Editing a minibinder for a Bipolaris RNase III domain protein

The target is an RNase III domain-containing protein from Bipolaris.

Target sequence: MAAGPPEYITSLQNDLDYHFANIRLLVEALRAPGAGCNTQNNFQDPDGYRRLSQLGESVIHLVIADEGYIKGHQRATVSFESQSVTQRALTCANRINLSECISTNLSQQGTPPSIKMITQSMMALCAAIYIDCGRDIIRLKSALHHIDFIENVDYTNADMENCS

Starting minibinder: SEEEEDEKLFALFFKALDESDVDMTLEDLKKLRKDPESFDRLQEIFKKYQDGDSAEEILKEFQDVARGFQARLQRRQQ

Predicted structure:
Amino acid sequence: MAAGPPEYITSLQNDLDYHFANIRLLVEALRAPGAGCNTQNNFQDPDGYRRLSQLGESVIHLVIADEGYIKGHQRATVSFESQSVTQRALTCANRINLSECISTNLSQQGTPPSIKMITQSMMALCAAIYIDCGRDIIRLKSALHHIDFIENVDYTNADMENCS
Amino acid sequence: SEEEEDEKLFALFFKALDESDVDMTLEDLKKLRKDPESFDRLQEIFKKYQDGDSAEEILKEFQDVARGFQARLQRRQQ
């Protein structure tokens, strides 16, 4: 009777080049706080993506530090990349049209999501991939490189010689 | 390049938003980027950061610019 999953779910997975084994993780990452509070089924976490977003931020900083260590980046380079995470999250979210996929509460319907809602949902999406792939850092890095969240920087280039 | 400097400025600006209760839509950000009063002030603040001023005070100044812009925007819409 029903077709497959909603079209935006399929499009988003294609843009990520990642297809969830547990789609509930993706749906959770797309729920802004308070979304679904007006449904008859109140099993939904009122925090929405907040717990995943917290995890995603931690895991992304881990990936940046780990990649920097493996590639021999200086401390200042890794520190700058860590400070740029929110900007990168916003850029990636715009590329994959994430803002149109975010579920908001009734008072916010018809209003575009805020910058913080977009970036927190993007962080949550990264965490959802991390969990769904079996907490495999290598697989997560591959997905993040695919969407240009983390630049694939050749460590033999001199453009990373910025020192503090 | 000028584009690299703007990227560094906005990376710090977004960090300032994250560390406060200040938020805005992408549309409001686009308007802020085109508002000479706000954008000139952001560039002044970023120069102070490059000159070694306290990061904590720089973030607070960025937050104040965002708040001031939103207050002006709300007044004009009434």
């Amino acid at each position: 009777m029903a077709a497959g999953p909603p079209e935006y779910i399929t499009s988003l997975q294609n843009d990520l080049d990642y297809h969830f084994a547990n789609i509930r993780l993706l749906v959770e990452a797309l729920r802004a706080p308070g979304a679904g509070c007006n449904t008859q089924n109140n099993f939904q976490d009122p925090d929405g993506y907040r717990r995943l977003s917290q995890l995603g931020e931690s895991v992304i900083h881990l990936v940046i530090a780990d990649e920097g260590y493996i590639k021999g980046h200086q401390r200042a380079t890794v520190s700058f990349e860590s400070q740029s995470v929110t900007q990168r999250a916003l850029t990636c979210a715009n590329r994959i049209n994430l803002s149109e996929c975010i579920s908001t509460n009734l008072s916010q319907q018809g209003t575009p999501p805020s910058i913080k809602m977009i970036t927190q949902s993007m962080m949550a999406l990264c965490a959802a991939i991390y969990i769904d792939c079996g907490r495999d850092i290598i697989r997560l890095k591959s997905a993040l490189h695919h969407i240009d969240f983390i630049e694939n920087v050749d460590y033999t280039n001199a453009d990373m010689e910025n020192c503090s | 390049s000028e584009e690299e400097e703007d990227e560094k400025l906005f990376a710090l600006f977004f960090k300032a938003l994250d560390e406060s209760d200040v938020d805005m839509t992408l549309e409001d950000l686009k308007k802020l980027r085109k508002d000479p009063e706000s954008f000139d002030r952001l560039q002044e603040i970023f120069k102070k950061y490059q000159d070694g001023d306290s990061a904590e005070e720089i973030l607070k100044e960025f937050q104040d610019v965002a708040r001031g812009f939103q207050a002006r925007l709300q007044r004009r819409q009434q």

The structures and binding effects described here may be plausible, but all were computed and none measured.

Round 1 tried A11→P/L17→V/L26→Q. In the binder's first helix, A11 rested against target S84 and L17 made a backbone hydrogen bond to target K116, while L26, in the second helix, lay against target L90 and I118. For binding, the combination was predicted to be very harmful. The variant had no reliable placement on the target. Proline disrupts helices and glutamine is a polar substitute in a greasy contact, so either could have been responsible.

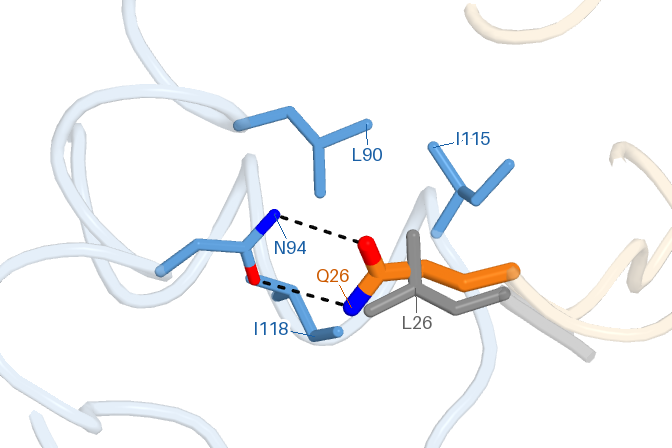
L26→Q near target L90, N94, I115 and I118, with the old side chain gray, the new one orange and target residues blue. Dashes in these pictures mark polar contacts in a single prediction; only those that persist from model to model count as bonds in the text.

Round 2 made D21→A/M24→Y in the loop after the first helix. D21 only grazed target K116, whereas M24 leaned on target I115 and paired with it backbone to backbone. Set against the incumbent, still the starting design, the variant was a far weaker binder in the prediction. Its position on the target was uncertain. A rigid ring may fit poorly where flexible methionine sat, though losing a negative charge near K116 could also have mattered.

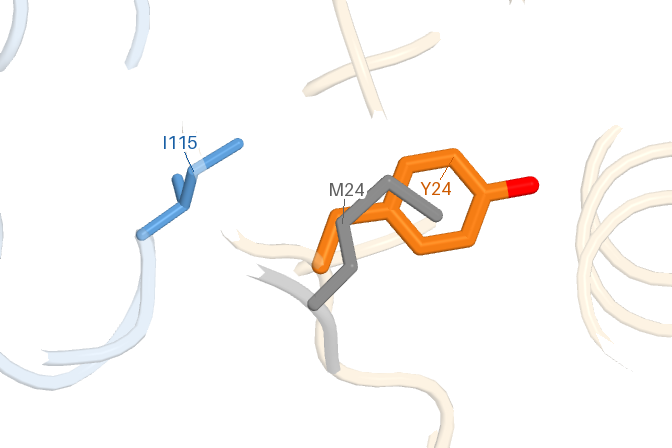
M24→Y beside target I115.

Round 3 changed only K8→R, a first-helix residue that lay against target F80. The edit rendered the binder much less potent, as modelled. No dependable complex emerged. Arginine keeps lysine's charge with a broader tip, and the contacts do not explain so large an effect.

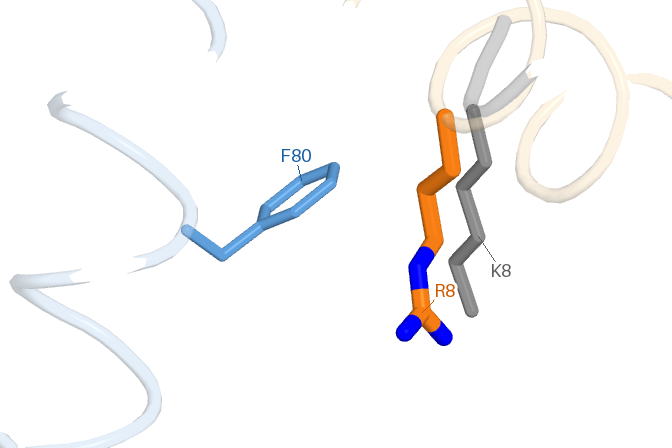
K8→R beside target F80.

Round 4 paired L17→G/L29→F. L17 bonded to target K116 through its backbone, and L29, in the second helix, touched target I115. The pair appeared severely detrimental to predicted binding, and the variant could not be placed with confidence. Glycine may have loosened the helix, or phenylalanine may have crowded I115.

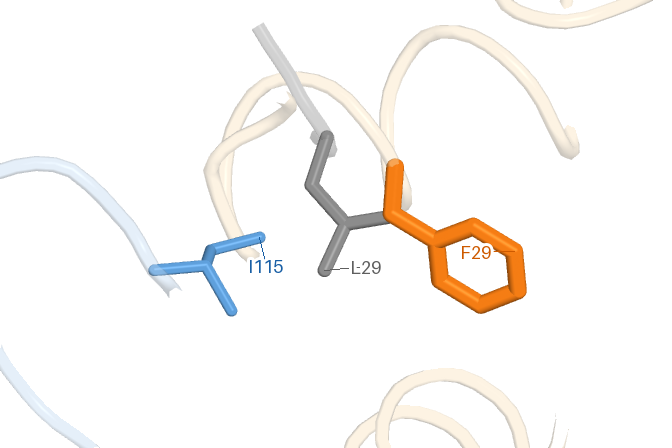
L29→F by target I115, with the variant overlaid on the incumbent's pose.

Round 5 tested F14→L, at a first-helix position touching target T86, Q87, L90 and I115. The variant looked like a better binder than the incumbent in the prediction, and replaced it. Leucine kept contact with T86, Q87 and L90. Elsewhere, binder E7 added a hydrogen bond to target Q87 and binder K15 settled against target Q83, although binder D18 lost its bond to T86 and came near the like-charged target E57. A smaller hydrophobic side chain probably let the helix seat itself more comfortably.

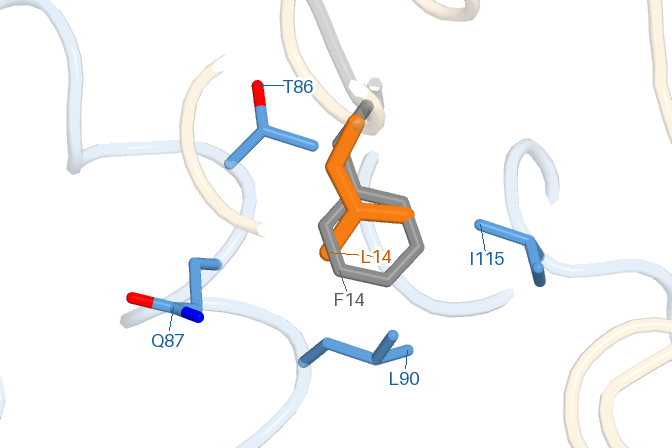
F14→L among target T86, Q87, L90 and I115.

Round 6 introduced A11→K/D23→W. A11 now touched target S84 and Q87, while D23, in the loop, hydrogen-bonded to target S114 and the backbone of target K116. The computed verdict for binding was a large impairment, with no convincing docked arrangement. Lysine may be too long for alanine's space, and tryptophan cannot accept hydrogen bonds as aspartate does.

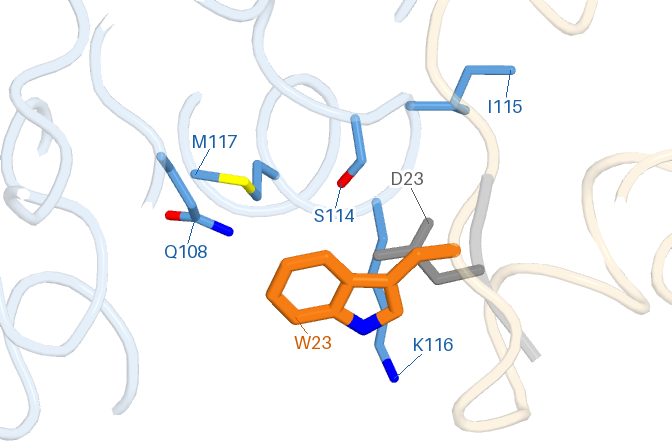
D23→W near target S114, I115, K116 and M117.

Round 7 combined E7→N/L26→V/A55→E. E7 hydrogen-bonded to target Q87, L26 lay against target L90 and I118, and A55, in the fourth helix, had no lasting contact. These edits were predicted to be beneficial for binding, and all three were carried forward. N7 kept the backbone bond to Q87, V26 only brushed target L90, I115 and I118, and binder K15 eased away from target Q83. E55 reached Q83 with a new hydrogen bond. That bond is an appealing explanation, since glutamate readily accepts one from glutamine, but no edit was tested alone.

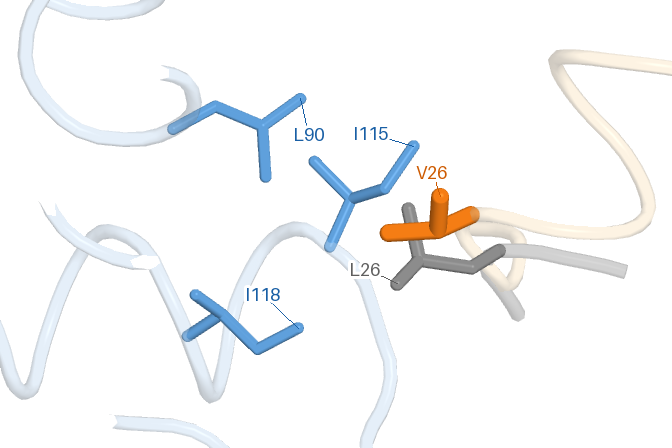
L26→V near target L90, I115 and I118.

Round 8 tried L17→M/D23→E, altering L17 with its backbone bond to target K116 and D23 with its bonds to target S114 and K116. Against the incumbent, this variant was expected to be a much weaker binder. M17 scarcely reached K116, and E23 touched S114 but made none of aspartate's hydrogen bonds. Binder V22 also lost its backbone bond to K116, while binder D18 gained one. Glutamate's extra carbon may have pushed the loop out of register despite preserving the charge, though methionine could share the blame.

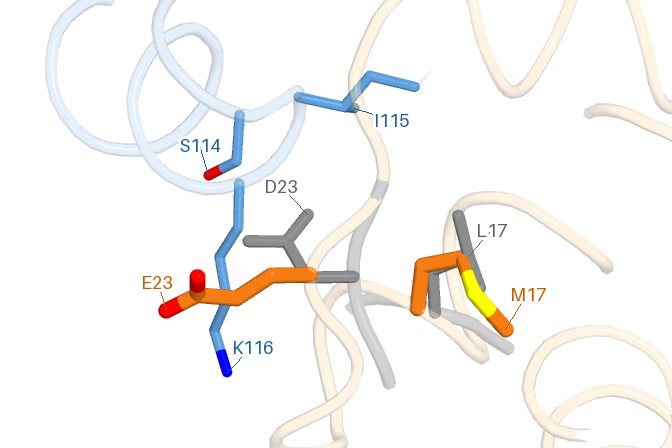
D23→E and L17→M beside target S114, I115 and K116.

Round 9 made K8→Q/A11→G/D23→N, at residues that respectively touched target F80, touched target S84 and Q87, and bonded to target S114 and K116. The edits left the binder far less potent in the prediction, without a trustworthy binding position. Asparagine keeps aspartate's size but drops its charge, glycine weakens helices, and glutamine shortens the side chain facing F80. These possible causes could not be separated.

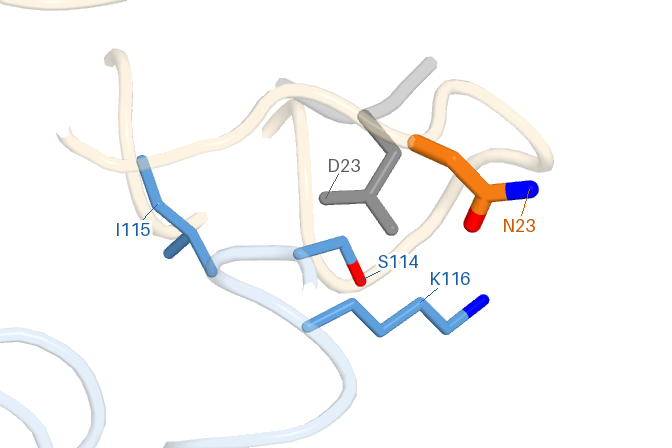
D23→N beside target S114, I115 and K116.

Round 10 brought F10→P/K15→E to the first helix, where F10 skimmed target Q87 and K15 skimmed target Q83 and T86. The pair appeared highly detrimental to modelled binding. The complex was left unresolved. With so little direct contact at stake, a proline breaking the main binding helix seems the likeliest cause, though the charge reversal may have contributed.

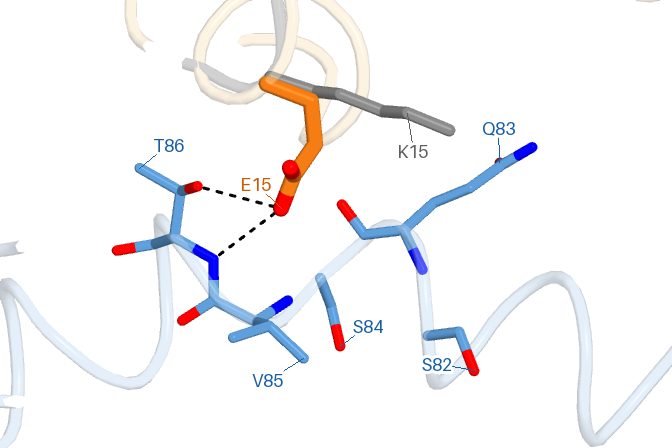
K15→E alongside target S82, Q83, S84, V85 and T86.

Round 11 tested D18→N/S20→P/E55→K. D18 sat near target E57, S20 in the loop made a backbone bond to target K116, and E55 bonded to target Q83. The variant looked like a far worse binder than the incumbent in the computation, and had no credible placement. Any relief from neutralizing D18 may have been outweighed by proline constraining the loop or by the loss of glutamate facing Q83.

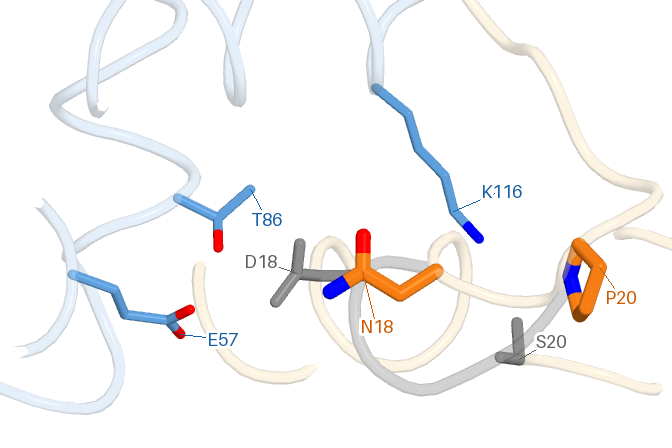
D18→N and S20→P near target E57, T86 and K116, with the variant overlaid on the incumbent's pose.

Round 12 introduced A11→K/S20→A, changing the alanine against target S84 and Q87 and the serine whose backbone bonded to target K116. The predicted verdict was a severe impairment of binding, again without a reliable complex. Lysine at position 11 had now fared badly with two different partner edits, which suggests limited room there without proving it.

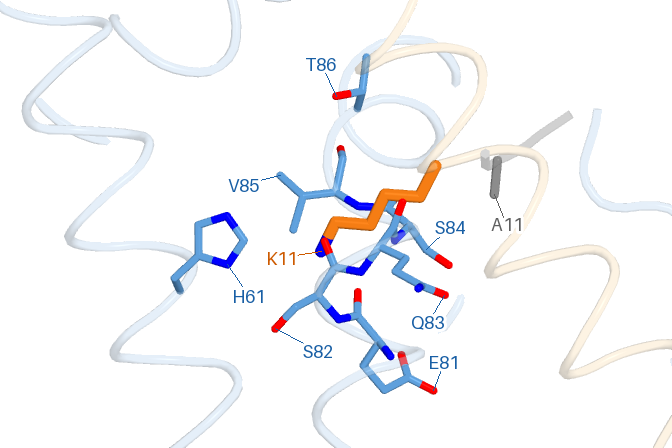
A11→K near target H61 and E81 through T86, with the variant overlaid on the incumbent's pose.

Round 13 replaced two first-helix lysines with K8→H/K15→L. K8 lay against target F80, and K15 made only glancing contact with target Q83 and T86. The pair was beneficial for predicted binding, and the variant became the incumbent. H8 stayed against F80 and added a hydrogen bond to Q83, while L15 nestled against Q83. Histidine offers both a flat ring and polar nitrogens, which plausibly suits neighboring aromatic and amide side chains. Leucine may supply a snug nonpolar surface, and the credit could belong to either edit.

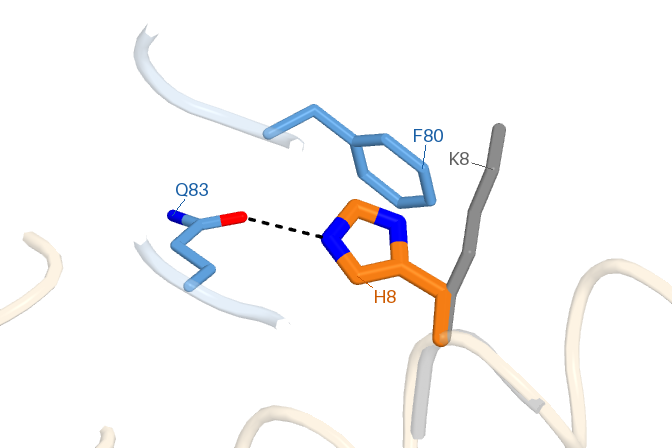
K8→H beside target F80 and Q83.

Round 14 tried H8→R/R72→K/Q74→A. H8 touched target F80 and bonded to target Q83, while R72 and Q74, in the fourth helix, had no persistent target contact. Compared with the incumbent, the variant was a weaker binder as modelled. R8 still met F80 but made no bond to Q83, and binder N7 lost a hydrogen bond it had by then regained with target Q87. K72 and A74 remained out of contact. Together with round 3, this points to arginine being a poor fit at position 8.

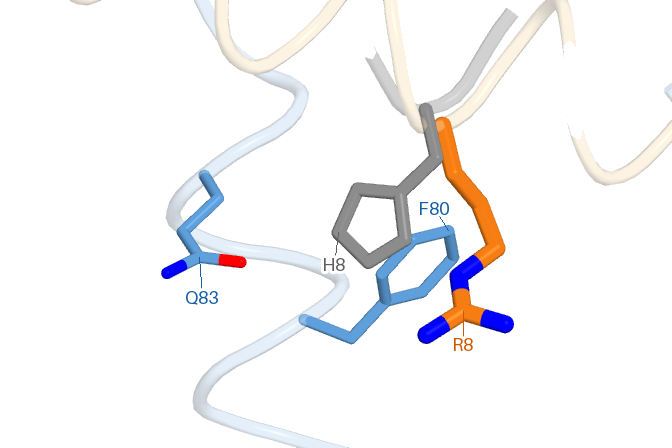
H8→R beside target F80 and Q83.

Round 15 made the single edit L15→I, at the leucine resting against target Q83. It rendered the binder less potent in the prediction. I15 still touched Q83, but binder N7 lost a bond to target Q87, and binder L17 and V22 lost their backbone bonds to target K116. Binder D18 picked up bonds to K116 and target Q120. Isoleucine branches closer to the backbone than leucine, which may have nudged the helix and disturbed contacts at both ends.

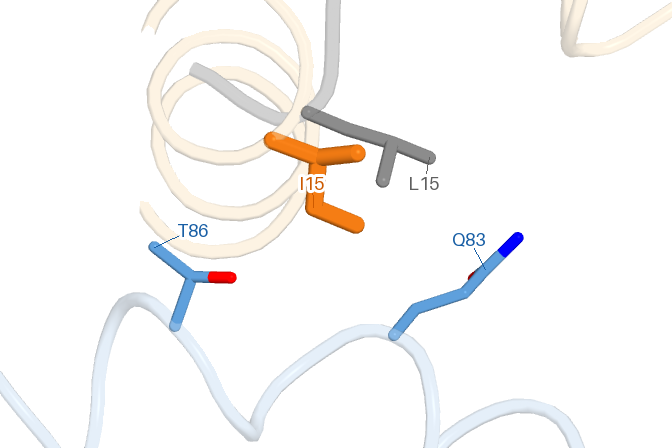
L15→I near target Q83 and T86.

The best design overall came from round 13 and carried E7→N/K8→H/F14→L/K15→L/L26→V/A55→E. It was predicted to bind far better than the start, with a confidently modelled interface.

Final minibinder: SEEEEDNHLFALFLLALDESDVDMTVEDLKKLRKDPESFDRLQEIFKKYQDGDSEEEILKEFQDVARGFQARLQRRQQ

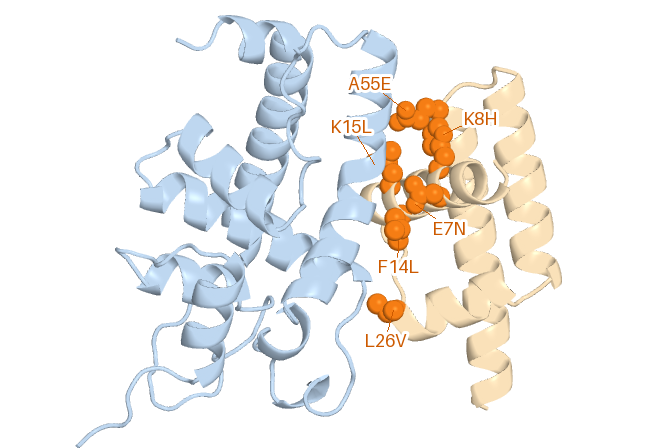
The whole final complex, with the target pale blue, the binder pale orange and side chains that differ from the start as orange spheres.

The predictions favor a binder that holds two parts of this target. One is the helix running from target F80 to L90. There they favor leucine over phenylalanine at binder position 14, against target T86, Q87, L90 and I115, and a small residue such as A11 against target S84 and Q87. Binder N7 hydrogen-bonds to Q87, and binder H8 covers F80. Target Q83 is a hub, with hydrogen bonds from binder H8, Y49 and E55 and nonpolar contact from binder L12 and L15.

The other part is target S114 to K116. Binder L17, S20 and V22 hold K116 through their backbones, binder M24 pairs with the backbone of target I115, and binder L29 gives I115 a hydrophobic neighbor. The short, acidic binder D23 bonds to S114 and K116, and every variant that replaced it fared much worse, though always alongside other edits.

The clearest things to avoid, by these predictions, are arginine at binder position 8 and isoleucine at 15. Evidence from combined edits also argues against proline or glycine in the first helix, a long side chain at 11, and reshaping the loop that holds target K116.